Researcher: The target is an anti-sigma factor antagonist, and the binder is a nanobody.

Target sequence: MEAASRTGTPRVSRADRLSVETRPGRGPGTVVLTLDGELDHDTAEPLRDALETHSGVGRVVVDCSGLQFCDSTGLNLLLRARLRLLAAGGHVDLTGLRSPVDRIFEITGALKVFRVYEDVDAALAAPEA

Starting nanobody: EVQLVESGGGLVQAGGSLRLSCAASGFPVSGYVMGWYRQAPGKQRVVVASIISDDGLLYANSVKGRFTISRDNAKNTVYLQMNSLKPEDTAVYYCARFSISGRGFSLSWGQGTQVTVSS

In silico complex, binder last:
């Protein structure tokens, strides 16, 4: 396993308009999913897979600071993951929502159902519920 | 041509119930985020409830437990069941379709239906 992160070489295919990187959070049972690009019907699979893989952890923090677009498919994926983790005693938290994605969450009412933080550091500093 | 027609509004006593209907044409309701919004006199239009394409239902805190959004895909209609109504629920209620394009988003609105809750 080469340290591609040190060289800046992308590990995600350029052909995919969405990359999802997984890393551990600062405590047991916390995972951070970092999104970069556009989340829609055509690009949702890597996020769907990551959320399913981590549906049993205590907390998934989704870093949306690189997320440039989100449609109803993306909203639904995040809402379903929230329900799955909540049923297992966990949470899905969001960070770094930017325009226009934050407006989509606001106008649909989704912004009020998630715990939302300014950035990953703020989310990881908060107590686990 | 996209059309949304709300009905079912009216005058009701506090504690009562109403069911609003939004008949949609020109698009299938199952393919879009649909919502109910309300606008009280002198206030901004705010979301009351939303239905995301599959099983995601969202409610404003002020109506949670009292209002239920649903849809009937065969009739191409979205509903808002409003129970335990309060005078604070008095507003024009609008059905909306949320559309996302590659450059942004937009809402298509109906004409609205007046709900008045008397004390």
């Amino acid at each position: 396993m080469e340290a591609a992160s040190r060289t800046g070489t992308p590990r995600v295919s350029r052909a995919d308009r969405l990359s999802v990187e997984t890393r551990p959070g600062r405590g047991p049972g916390t995972v951070v999913l970092t999104l970069d690009g556009e989340l829609d019907h055509d690009t949702a699979e890597p996020l769907r897979d990551a959320l399913e893989t981590h549906s049993g952890v205590g907390r998934v923090v989704v870093d949306c600071s690189g997320l440039q677009f989100c449609d109803s498919t993306g909203l639904n994926l995040l809402l379903r993951a929230r329900l799955r983790l909540l049923a297992a005693g966990g949470h899905v938290d969001l960070t770094g929502l930017r325009s226009p994605v934050d407006r989509i969450f606001e106008i649909t009412g989704a912004l009020k159902v998630f715990r939302v933080y300014e950035d990953v550091d703020a989310a990881l500093a908060a107590p686990e519920a | 041509e996209v059309q949304l027609v709300e009905s079912g509004g009216g005058l009701v006593q506090a504690g009562g119930s109403l069911r609003l209907s939004c008949a949609a044409s020109g698009f299938p309701v199952s393919g879009y985020v649909m919502g109910w919004y309300r606008q009280a006199p002198g206030k901004q239009r705010v979301v009351v409830a939303s239905i995301i394409s599959d099983d995601g239902l969202l409610y404003a805190n002020s109506v949670k437990g009292r209002f239920t959004i649903s849809r009937d895909n065969a009739k191409n209609t979205v509903y808002l069941q409003m129970n335990s109504l309060k005078p604070e629920d008095t507003a024009v209620y609008y059905c909306a379709r949320f559309s996302i394009s590659g450059r942004g988003f937009s809402l298509s609105w109906g004409q609205g239906t007046q709900v008045t809750v008397s004390s």

Where do they meet?

Modeller: On a mostly helical patch of the target, where hydrophobic L75, L79, I104 and I107 lie among polar S72, N76, R80 and T108. Loops add E38, F69 and D71. Numbering is sequential along each chain, with no antibody scheme. None of these nanobodies has been made or assayed; structures and outcomes alike are predictions.

Researcher: What happens with S to H at position 50 in CDR2, plus F to Y at position 98 in CDR3?

Modeller: This mutant scores below the start, which remains the current lead. The binder's S50 hydrogen-bonds to the backbone of target T108, while its F98 rests against target I104, I107 and T108. The mutant cannot be placed reliably, so neither substitution can be singled out.

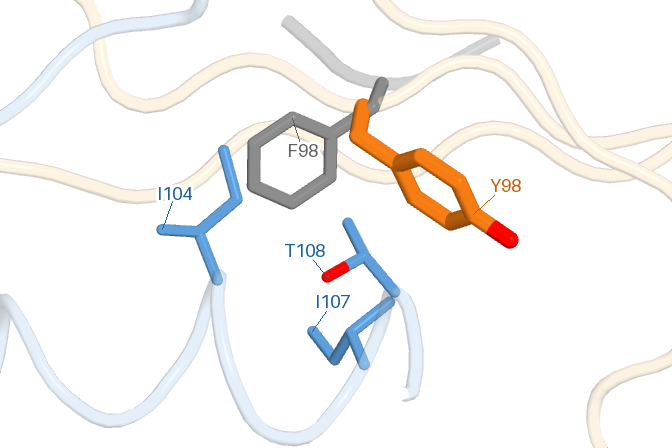
F to Y at position 98 beside target I104, I107 and T108, with the old side chain gray, the new one orange and target residues blue. Only one of the repeated predictions is pictured each time, with dashes for its possible hydrogen bonds; the text goes by what most predictions agree on, which may be fewer bonds.

Researcher: And G to I at position 56, in CDR2?

Modeller: Predicted affinity is far higher. Glycine only grazes target N76, whereas isoleucine packs against target L79 and R80, probably burying the leucine and the arginine's hydrocarbon stem. This mutant becomes the current lead.

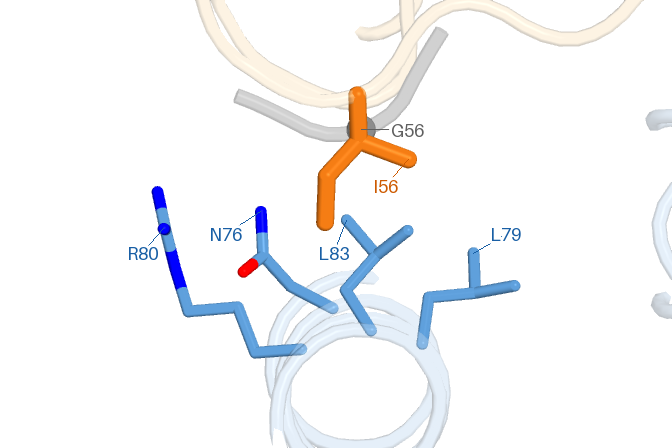
G to I at position 56, with target N76, L79 and R80.

Researcher: What about I to Y at position 56, with S to K at position 101 in CDR3?

Modeller: The pair is computed to be strongly unfavorable. It replaces the isoleucine lying on target L79 and R80, and a serine that just brushes target F69. No dependable structure shows what the new side chains do.

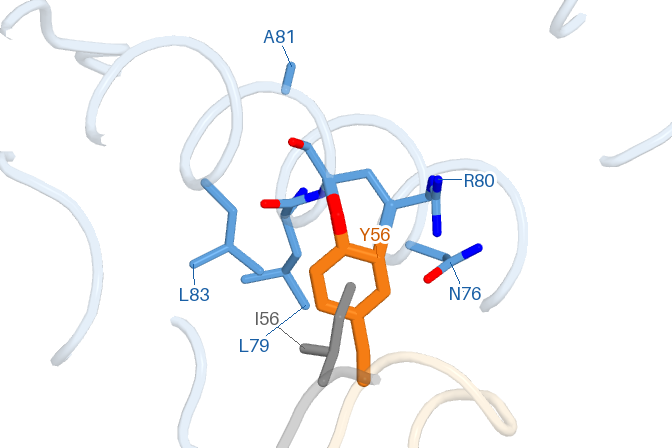
I to Y at position 56, near target L79, R80 and L83.

Researcher: Suppose the only substitution is I to H at position 56.

Modeller: That scores far below the current lead. Its placement is uncertain, but a polar ring plausibly covers target L79 and R80 less well than an aliphatic side chain.

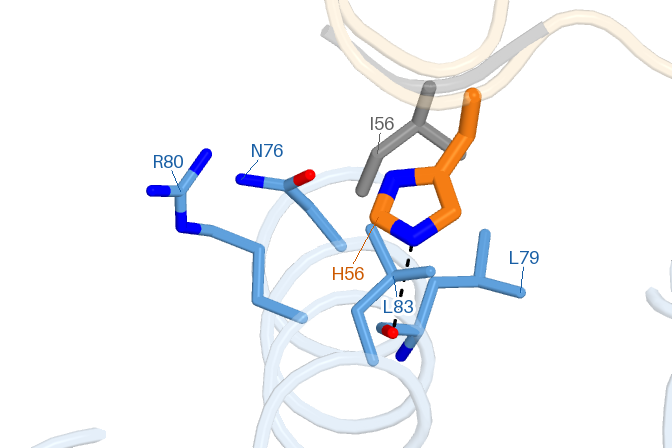
I to H at position 56, alongside target N76, L79 and R80.

Researcher: How about I to G at position 56, with F to K at position 105 in CDR3?

Modeller: Predicted affinity is much lower, and the binding geometry is unresolved. The binder gives up I56 and the ring that lies on target I104 and I107. Glycine at 56 already scores far below isoleucine, so the lysine's own effect is unknown.

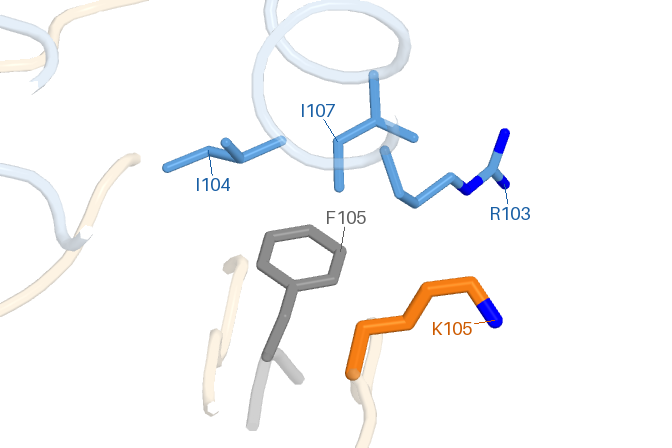
F to K at position 105, with target R103, I104 and I107.

Researcher: Within CDR2, what of I to N at position 52 and S to Y at position 53?

Modeller: Together they score far below the current lead. There, binder I52 sits against target L75, N76 and L79, and binder S53 hydrogen-bonds to that same asparagine. Lost hydrophobic contact or crowding by tyrosine could be responsible, but there is no trustworthy complex to inspect.

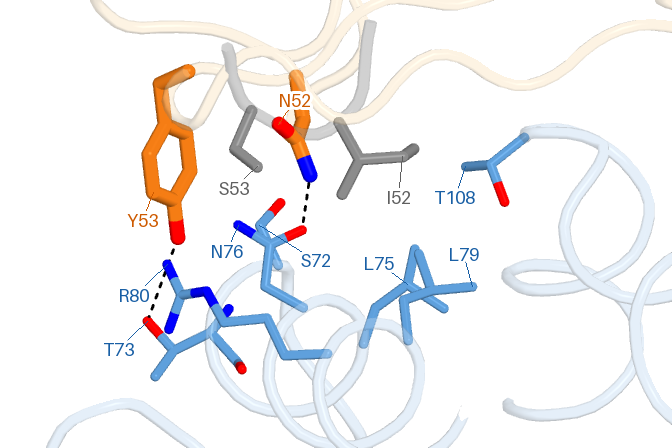
I to N at position 52 and S to Y at position 53, among target L75, N76, L79 and R80.

Researcher: And L to F at position 58, also in CDR2?

Modeller: It is computed to be highly unfavorable. Leucine nestles among target L79, A110 and V113. The mutant finds no convincing fit, which suggests that a rigid ring is too large for this space.

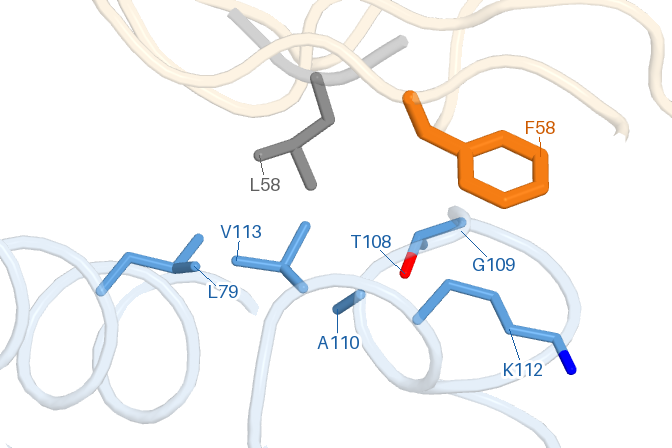
L to F at position 58, beside target L79, A110 and V113.

Researcher: What do S to T at position 50 and I to L at position 52 give?

Modeller: Lower predicted affinity. Threonine keeps the backbone hydrogen bond to target T108 and adds packing there, while leucine retains target L75 and N76 but loses L79. The salt bridge to target R80 also shifts from binder D55 to D54. The lost packing may matter, though neither substitution is isolated.

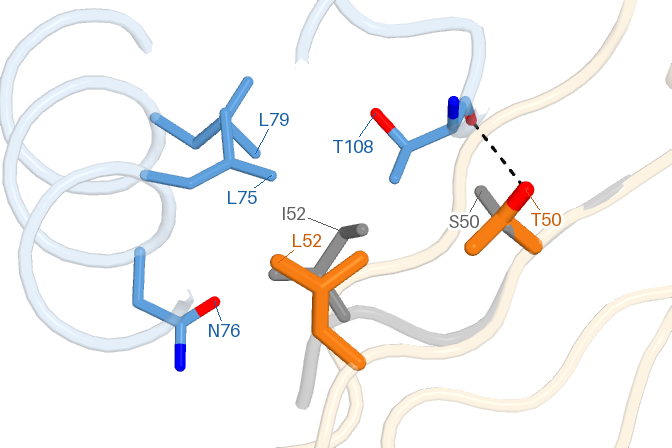
S to T at position 50 and I to L at position 52, with target L75, N76, L79 and T108.

Researcher: How does S to K at position 53 fare?

Modeller: It scores below the current lead. Lysine leans on target N76 where serine makes a hydrogen bond. Binder S50 gains packing against target T108, apparently too little to offset the missing bond.

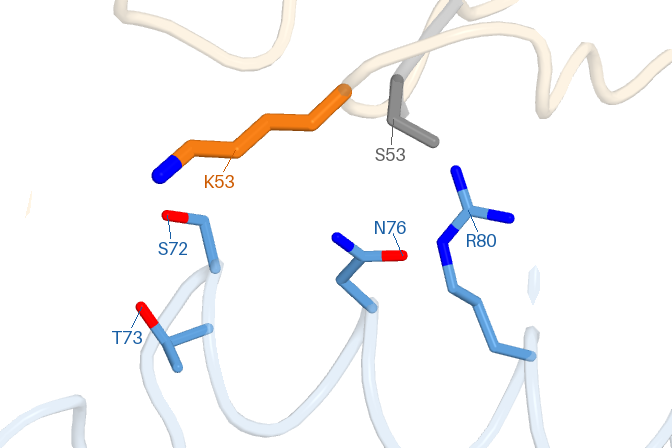
S to K at position 53, near target N76 and R80.

Researcher: And S to V at position 50?

Modeller: Predicted affinity is far lower, with no reliable bound arrangement. Valine lacks a hydroxyl to offer the backbone of target T108, a likely reason for the drop.

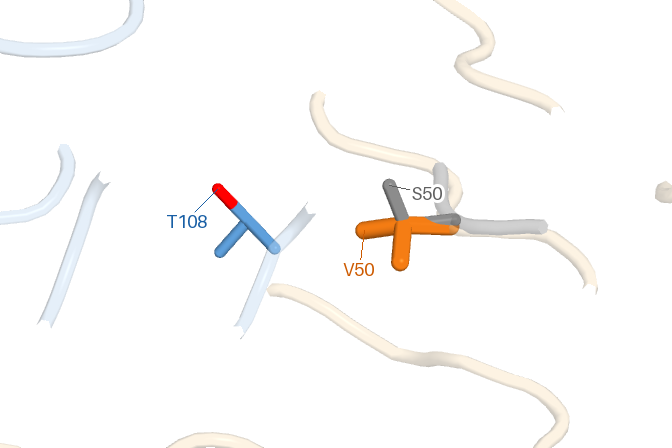
S to V at position 50, next to target T108.

Researcher: What about S to T at position 53, with G to L at position 102 in CDR3?

Modeller: This mutant is computed to be very unfavorable. Leucine reaches target D40 and F69, where glycine hardly meets F69. However, threonine only skims target N76 and R80, without serine's hydrogen bond, and binder I52 loses its packing against target N76. Those losses may outweigh the added contact, or the loop may need glycine's flexibility.

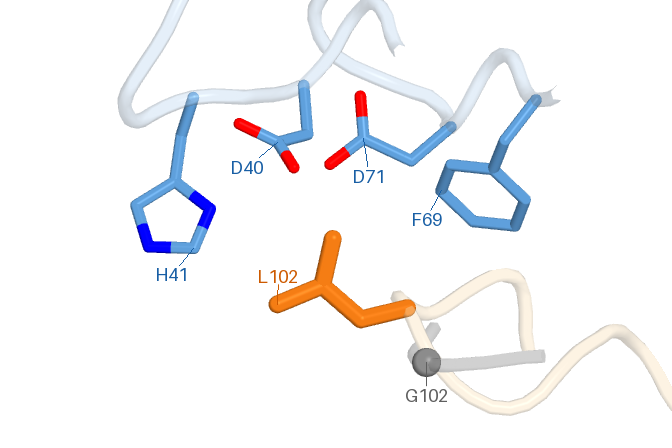
G to L at position 102, with target D40, H41, F69 and D71.

Researcher: Does I to L at position 100, in CDR3, change anything?

Modeller: It scores about level with the current lead and is not carried forward. Both side chains lie against target F69, D71 and I104, and leucine's added contact with target S72 brings no evident benefit.

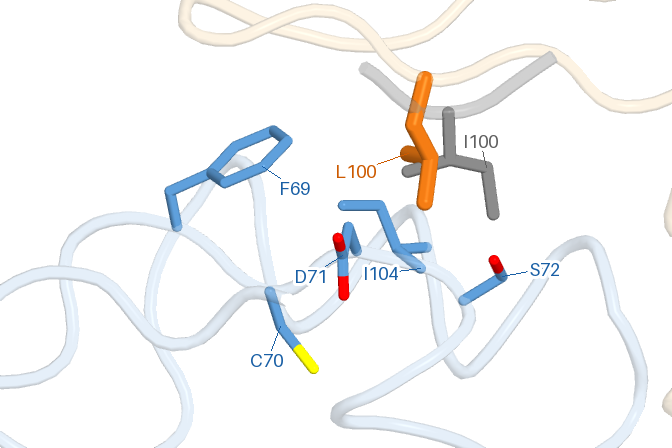
I to L at position 100, among target F69, D71, S72 and I104.

Researcher: What of V to I at position 33 in CDR1, with R to K at position 103 in CDR3?

Modeller: The pair scores above the current lead and takes its place. The longer isoleucine settles against target S72, which valine scarcely reaches. Binder position 103 makes only glancing contacts, with target E38 and F69 before and F69 and P100 after. The contacts point toward I33, but the two effects are not separated.

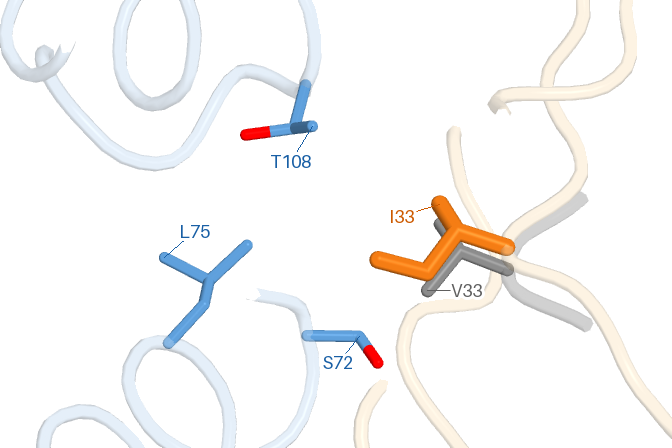
V to I at position 33, beside target S72, L75 and T108.

Researcher: And F to L at position 98, with I to F at position 100?

Modeller: This is computed to be favorable, and both join the current lead. Binder L98 keeps target I107 but lets go of T108, which binder I52 now contacts. Binder F100 meets target F69, D71, S72 and I104, as isoleucine does in the preceding lead, and the binder's framework Y37 loses its packing against target I107. Redistributing the bulk may improve the fit, but the contacts alone do not explain the gain.

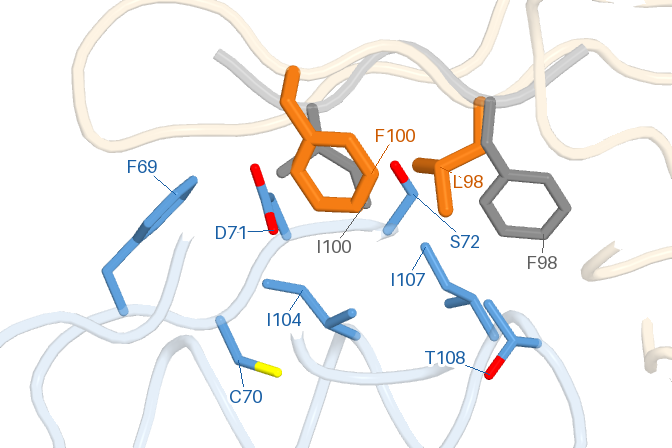
F to L at position 98 and I to F at position 100, with target F69, I104, I107 and T108.

Researcher: What comes of D to E at position 55 in CDR2, with K to R at position 103?

Modeller: Predicted affinity is essentially unchanged, so the current lead stays. Either acid forms a salt bridge with target R80. Binder K103 pairs with target E38 in this lead, and arginine does likewise. Binder S53 loses a hydrogen bond to target R80, with no clear net cost.

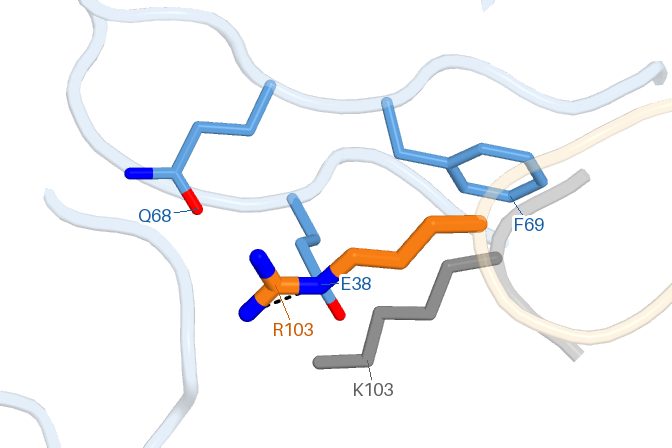
K to R at position 103, near target E38, Q68 and F69.

Researcher: Which design ranks highest overall?

Modeller: The one carrying I33, I56, L98, F100 and K103. It scores far above the start, and its interface is modelled with confidence.

Its sequence: EVQLVESGGGLVQAGGSLRLSCAASGFPVSGYIMGWYRQAPGKQRVVVASIISDDILLYANSVKGRFTISRDNAKNTVYLQMNSLKPEDTAVYYCARLSFSGKGFSLSWGQGTQVTVSS

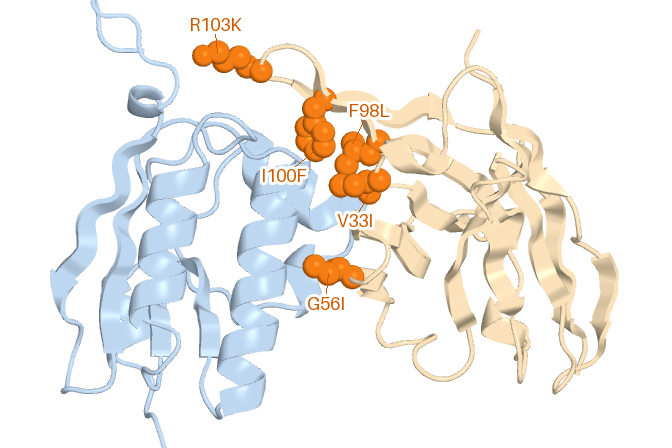
The whole final complex, with the target pale blue, the binder pale orange and side chains that differ from the start as orange spheres.

Researcher: So what does this target want from a binder?

Modeller: The predictions favor aliphatic CDR2 side chains around target L79: isoleucine at 56 most clearly, with I52 and L58 alongside. They favor serines at binder positions 50 and 53, for hydrogen bonds to the target's T108 backbone and N76, respectively.

In CDR3, the preferred combination is L98 with F100, which together with F105 and L107 cover the target's F69, I104 and I107. Binder I33 meets target S72, and binder Y37 hydrogen-bonds to the backbone of target I107. An acid at binder position 55 and a base at 103 complement target R80 and E38, with some latitude in length.

The predictions argue against glycine or histidine at binder position 56, phenylalanine at 58, valine at 50 and lysine at 53. More generally, they disfavor extra packing that comes at the expense of the hydrogen bond to target N76.